The target is a thioredoxin domain-containing protein from Cytophagales, possibly a single domain of it.

Target sequence: MKKILFVLALLIGSFATQAQNFKTIKLADLEKIMEPKDDKIYVVNFWATWCRPCIKELPYFERLQKKYADKNVKVILLAVEDAEQKVKIFIKKKKIQSQVYLLTGAKVDKWVPKVDKDWDGAIPVTLFIDGKTKKREFHMGDLTEADLNKKVESIVKQTK

Starting minibinder: MRRFARQAVENLYEGREMARSELEYFAERFARLLEEMARRGAPSEVVEEYLRYYRRVLEKLEELRRQ

All structures and binding outcomes here are computational predictions, and none has been measured.

The first variant combines Arg2Tyr and Tyr25His. The binder's Arg2 forms a salt bridge with target Asp120, while its Tyr25, in helix 2, lies against target Trp50, Val80, Val108 and Gly121 and hydrogen-bonds to the Gly121 backbone. The variant scores far below the parent, the best design so far, and has no reliable pose. Histidine may fill this largely nonpolar site poorly, but either edit could be responsible.

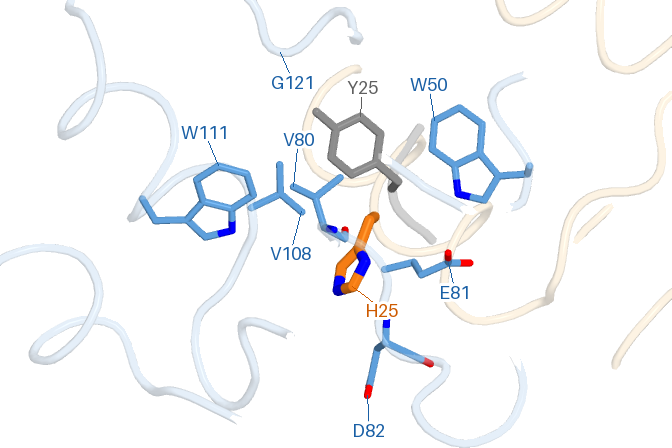
Tyr25His on the parent's pose, with the old side chain gray, the new one orange, and target residues including Trp50, Val80 and Val108 blue. Dashes in these pictures mark polar contacts in a single prediction; the text goes by what most predictions agree on, which may be fewer bonds.

Ser21Asp replaces a helix 2 serine that hydrogen-bonds to target Glu81. It is predicted to be very harmful. The model cannot place the binder with confidence, plausibly because a hydroxyl donor gives way to a carboxylate that repels Glu81.

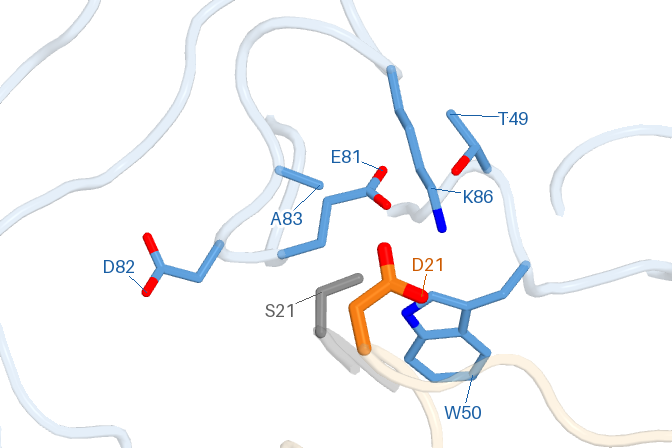
Ser21Asp near target Glu81, Asp82 and Lys86.

Phe26Tyr adds a hydroxyl to a helix 2 ring resting on target Trp50. This variant is superior by the score and becomes the parent. Tyr26 keeps the Trp50 contact, and the binder's Arg3 now also touches target Ala122. No new hydrogen bond explains the gain.

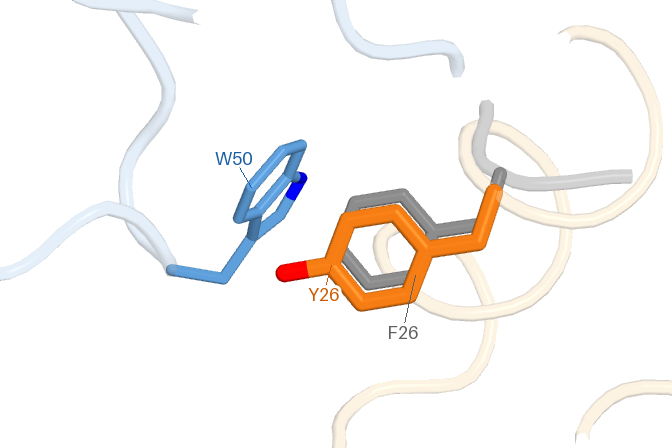
Phe26Tyr beside target Trp50.

Arg3Ile is paired with Arg16Gln. Arg3, in helix 1, makes a backbone hydrogen bond to target Asp120 and contacts Ala122 and Met140; the loop residue Arg16 sits near the like charge of target Arg52. By the model, the pair is far less likely to bind. Its pose is uncertain, and any relief of repulsion may be outweighed by the loss of the long Arg3 side chain.

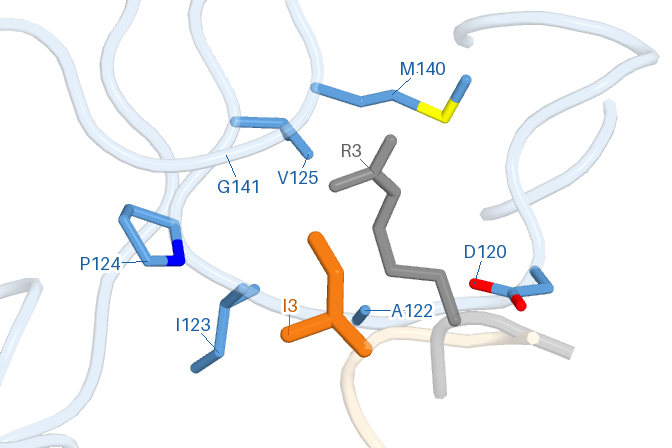
Arg3Ile on the parent's pose, near target Asp120, Ala122 and Met140.

Ser21Asp is tested on the Tyr26 parent, where serine still bonds to target Glu81. It scores far below that parent. Asp21 forms a salt bridge with target Lys86 but lies close to Glu81, suggesting that the new ion pair cannot offset the repulsion and the lost hydrogen bond.

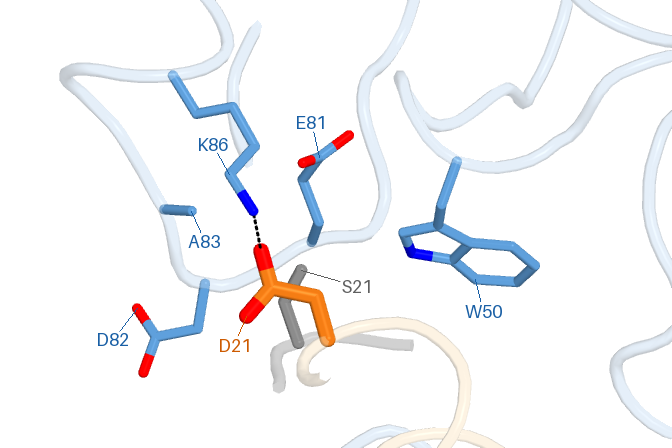
Ser21Asp with target Glu81 and Lys86.

Arg3Tyr and Gln7Phe put two rings on helix 1. Arg3 contacts target Asp120, Ala122 and Met140, and Gln7 touches Ala122 and hydrogen-bonds to the Ile123 backbone. The result is markedly inferior by the score, with no dependable pose. Phenylalanine cannot make glutamine's hydrogen bond, although the two edits are not separated.

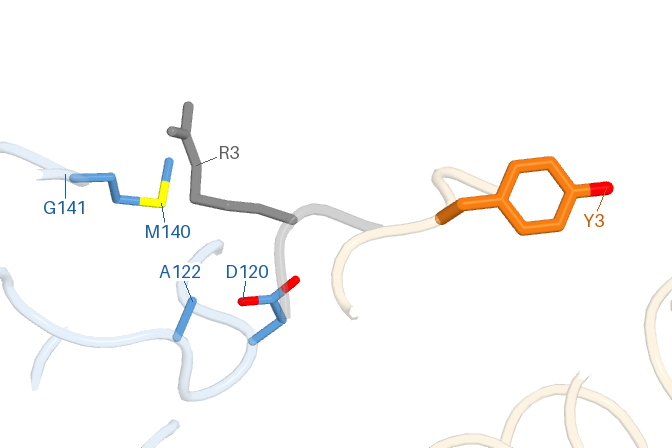
Arg3Tyr on the parent's pose, near target Asp120, Ala122 and Met140.

Arg2Glu comes with Tyr26Met. In this parent Arg2 only grazes target Asp120, and Tyr26 rests on Trp50. The combination is predicted to be harmful. Glu2 also grazes Asp120 and the binder's Met1 gains a backbone hydrogen bond to it, but Met26 holds no steady contact. Losing the ring against Trp50 is one plausible cost, and placing an acid near Asp120 is another.

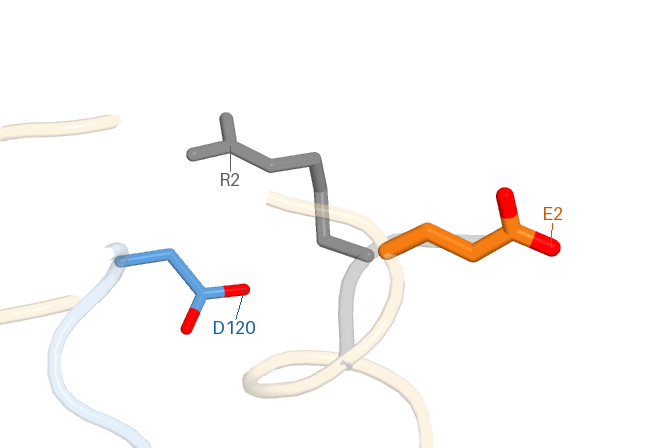
Arg2Glu beside target Asp120.

Tyr25Gln removes the ring that spans target Trp50, Val80, Val108 and Gly121. This single edit leaves the design far less likely to bind, by the model. No trustworthy pose emerges. Glutamine can still form hydrogen bonds, so the broad aromatic surface of tyrosine, and its particular fit, probably matter.

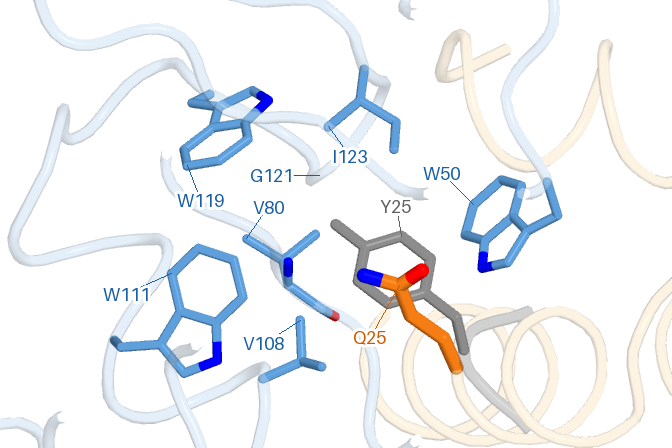
Tyr25Gln on the parent's pose, among target Trp50, Val80, Val108 and Gly121.

Glu22Tyr and Tyr26Glu exchange two residues a helical turn apart, both in contact with target Trp50. The variant scores far below the parent and cannot be placed reliably. Composition is unchanged, so the arrangement of ring and acid around the tryptophan appears important.

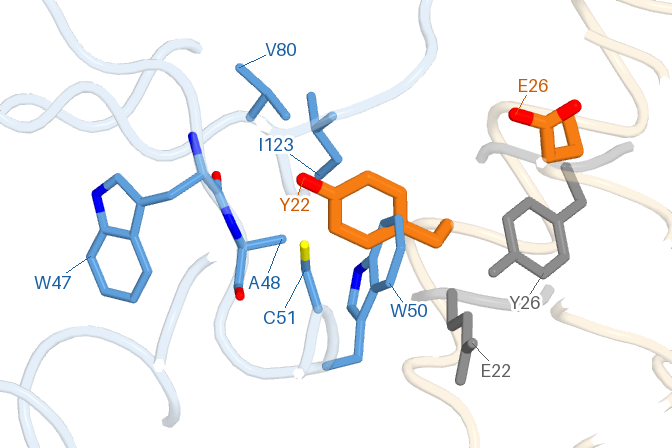
Glu22Tyr and Tyr26Glu on the parent's pose, near target Trp47, Trp50 and Cys51.

Arg16Trp accompanies Arg32Lys. Arg16 lies near target Arg52, and Arg32, in helix 2, contacts target Asp109 through a salt bridge. Together the edits are predicted to be very harmful, and the pose is unresolved. Lysine retains the charge, which casts some suspicion on the bulky tryptophan in the loop without establishing it as the cause.

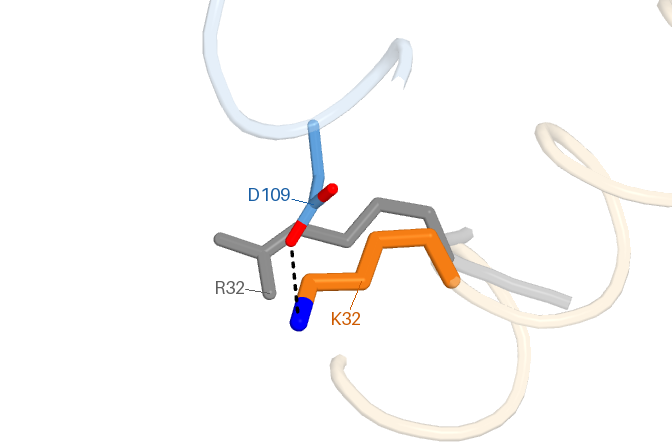
Arg32Lys beside target Asp109.

Arg2Asn and Glu17Pro alter two loop positions. Arg2 brushes target Asp120, and Glu17 has no lasting target contact. The variant scores above the parent and replaces it. Asn2 settles against Asp120, the binder's Phe4 gains contact with target Gly121, and Pro17 has no steady contact. Asparagine may seat the start of helix 1 better, or proline may stiffen the loop between helices.

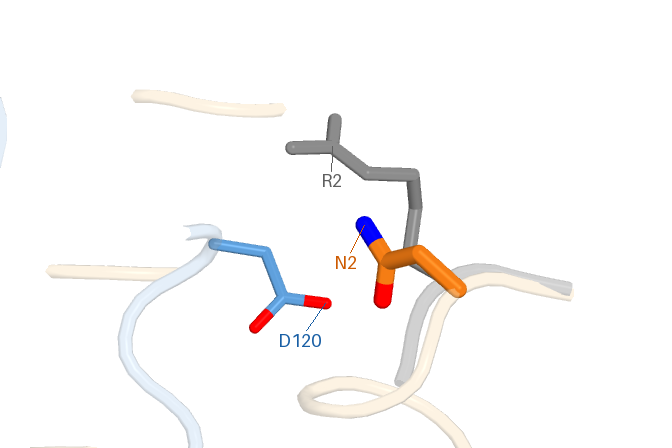
Arg2Asn beside target Asp120.

Val9Arg is combined with Arg32Ser. Val9, in helix 1, makes no consistent target contact, whereas Arg32 is salt-bridged to target Asp109. The pair is predicted to be helpful, and both edits carry forward. Arg9 makes no steady contact either, and Ser32 only skims Asp109. The contacts do not account for the gain, but the salt bridge seems dispensable.

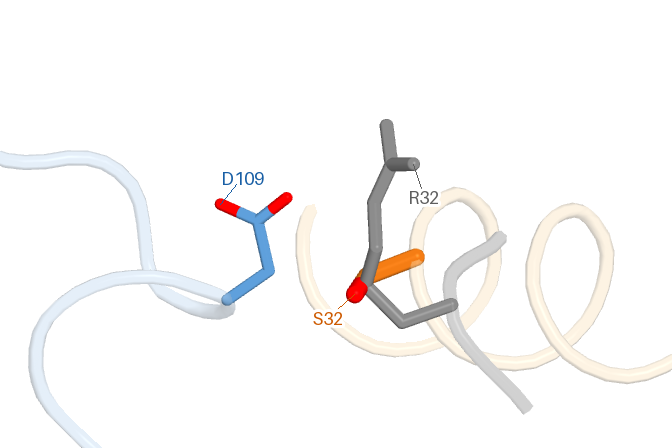
Arg32Ser beside target Asp109.

Ser21Asp is next joined by Glu36Arg. Ser21 bonds to target Glu81, while Glu36, in helix 2, has no stable target contact. The variant is greatly inferior by the score. Asp21 pairs with target Lys86 but presses against Glu81, and Arg36 finds no partner. The earlier single edits point to Asp21 as the likely cause.

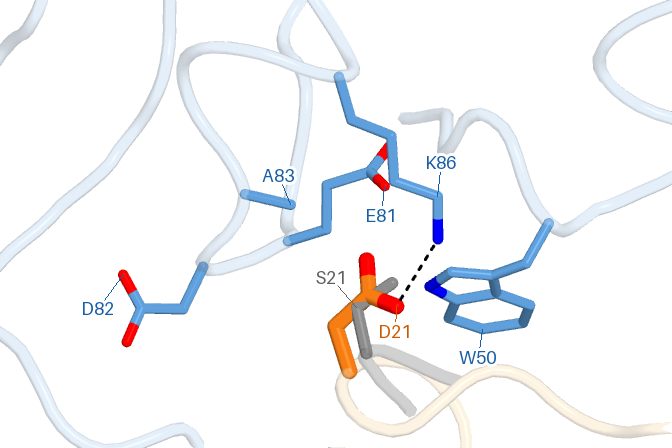
Ser21Asp near target Glu81, Ala83 and Lys86.

Asn2Gln and Phe4Tyr each enlarge a side chain slightly. Asn2 contacts target Asp120; Phe4, in helix 1, lies along Asp120, Gly121 and Ala122, with a backbone hydrogen bond to Asp120. The model rates this variant much less likely to bind and gives it no firm pose. The fit against this target loop may leave little room for either addition.

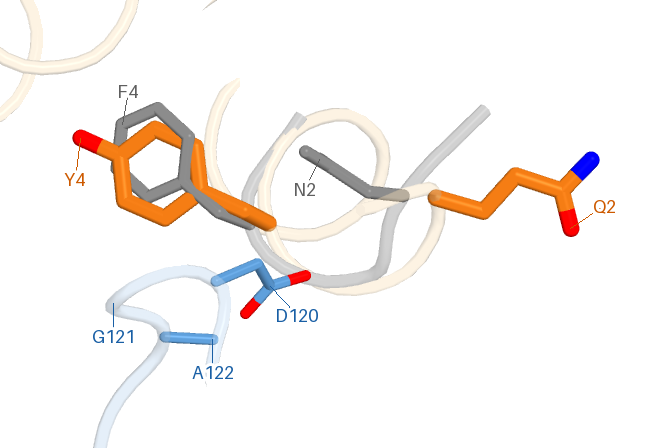
Phe4Tyr and Asn2Gln with target Asp120, Gly121 and Ala122.

Ser21Asp is tried alone on the current parent, which retains the serine's hydrogen bond to target Glu81. It scores below the parent, though by less than before. Asp21 again bridges to target Lys86 while sitting near Glu81, consistent with the same charge conflict.

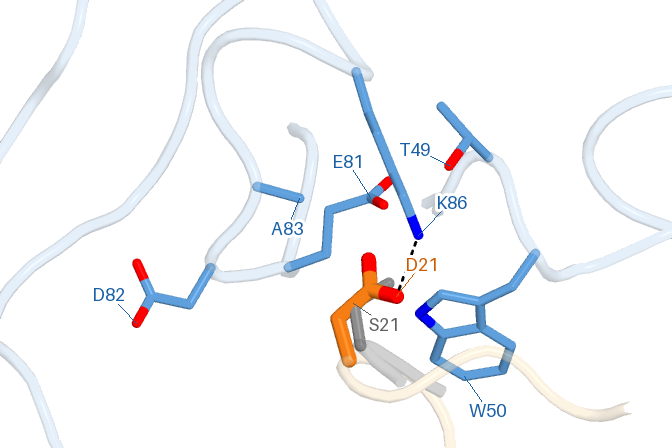
Ser21Asp with target Glu81, Asp82 and Lys86.

Another variant couples Ser21Asp with Glu22Met, changing the neighbors that contact target Glu81 and Trp50, respectively. It is predicted to be strongly harmful. Met22 keeps the Trp50 contact, and Asp21 reaches target Ala83 and Lys86 but remains near Glu81. Elsewhere, the binder's Phe4 loses target Gly121, Tyr25 loses Val80, and Glu14 loses its salt bridge to Arg52, suggesting that the whole binder shifts.

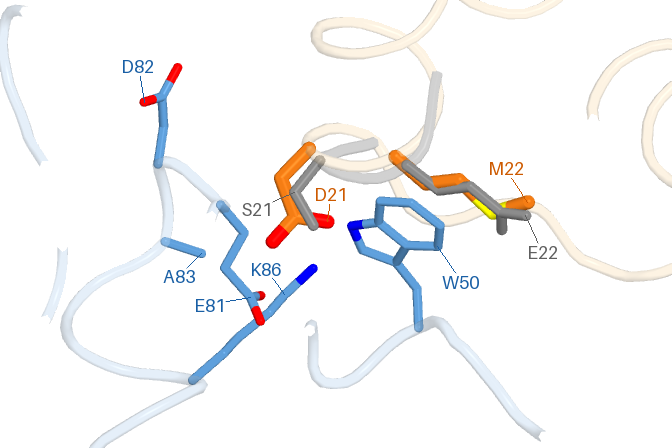
Ser21Asp and Glu22Met near target Trp50, Glu81, Ala83 and Lys86.

Arg3Leu is paired with Tyr25Trp. Arg3 contacts target Asp120 and Met140, and Tyr25 occupies the site formed by Trp50, Val80, Val108 and Gly121. The variant falls far below the parent in score and lacks a credible pose. Tryptophan may be too large and cannot reproduce tyrosine's hydroxyl geometry, though losing Arg3 could also explain the result.

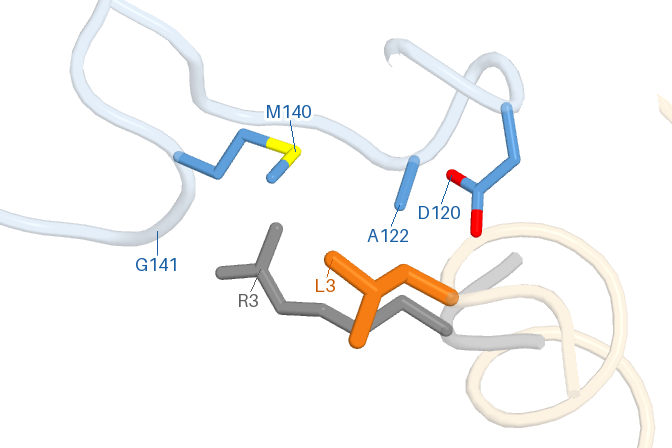
Arg3Leu on the parent's pose, near target Asp120, Ala122 and Met140.

Arg3Phe comes with Glu28Trp. Arg3 touches target Asp120 and Met140, while Glu28, in helix 2, contacts target Lys107 and Val108 and hydrogen-bonds to the Val108 backbone. The variant is far inferior by the score, and its placement is uncertain. An indole cannot stand in for a carboxylate as a hydrogen-bond acceptor, and phenylalanine removes a positive charge near Asp120; either may contribute.

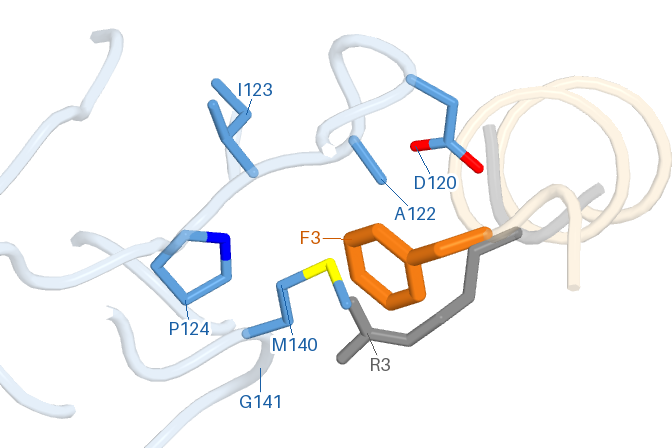
Arg3Phe on the parent's pose, near target Asp120, Ile123 and Met140.

Asn2Arg and Tyr26Phe restore two starting residues at positions that touch target Asp120 and Trp50, respectively. The pair is predicted to be harmless, scoring about level with the parent, which is retained. Arg2 only grazes Asp120, Phe26 keeps Trp50, and the binder's Arg29 gains contact with target Val112 and a hydrogen bond to the Trp119 backbone. Neither Asn2 nor the Tyr26 hydroxyl appears essential in this background.

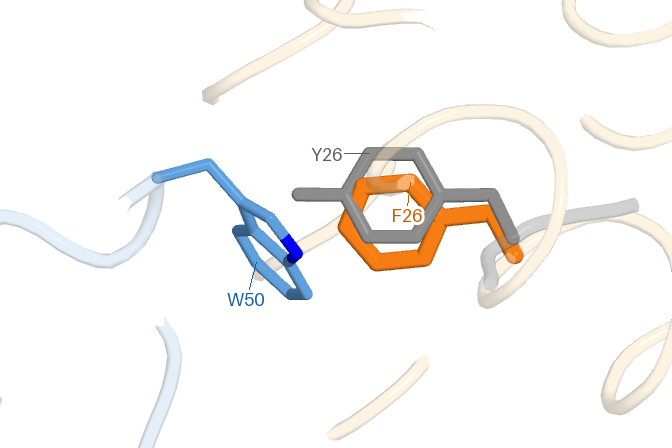
Tyr26Phe beside target Trp50.

The best design carries Arg2Asn, Val9Arg, Glu17Pro, Phe26Tyr and Arg32Ser. It scores far above the starting design, and its interface is modelled with confidence.

Final minibinder: MNRFARQARENLYEGRPMARSELEYYAERFASLLEEMARRGAPSEVVEEYLRYYRRVLEKLEELRRQ

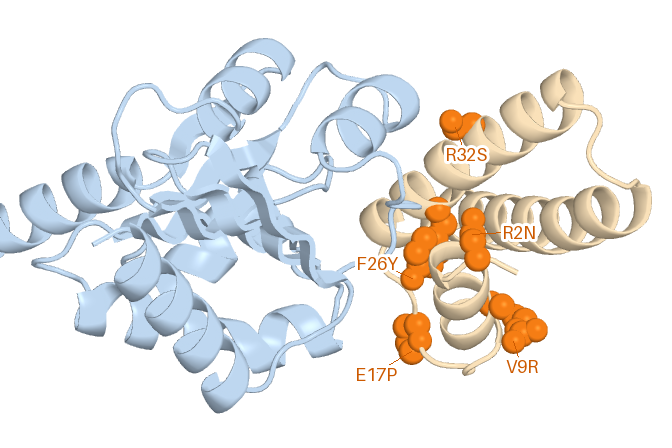
The final complex, with the target pale blue, the binder pale orange and side chains that differ from the start as orange spheres.

For this target, the predictions favor aromatic packing around Trp50, framed by hydrogen bonds to exposed backbone. On binder helix 2, that means tyrosine at 25, reaching target Val80, Val108 and Gly121, and tyrosine or phenylalanine at 26. Position 21 suits a small neutral donor such as serine facing target Glu81; aspartate is disfavored despite its salt bridge to Lys86. The binder's Glu22 contacts Trp50, while Glu28 and Arg29 bond to the target backbone at Val108 and Asp120.

On helix 1, the predictions favor keeping Arg3, Phe4 and Gln7 against the target loop from Asp120 to Ile123. Every variant with a hydrophobic or aromatic residue at 3 scores far lower, although each carries a second edit. The binder's Glu14 pairs with target Arg52 but is never edited, and positions 2 and 32 can do without their original salt bridges. The main things to avoid are an acid beside target Glu81, replacement of the binder's Tyr25, and, less certainly, loss of the ring at 26 or added bulk against the Asp120 loop.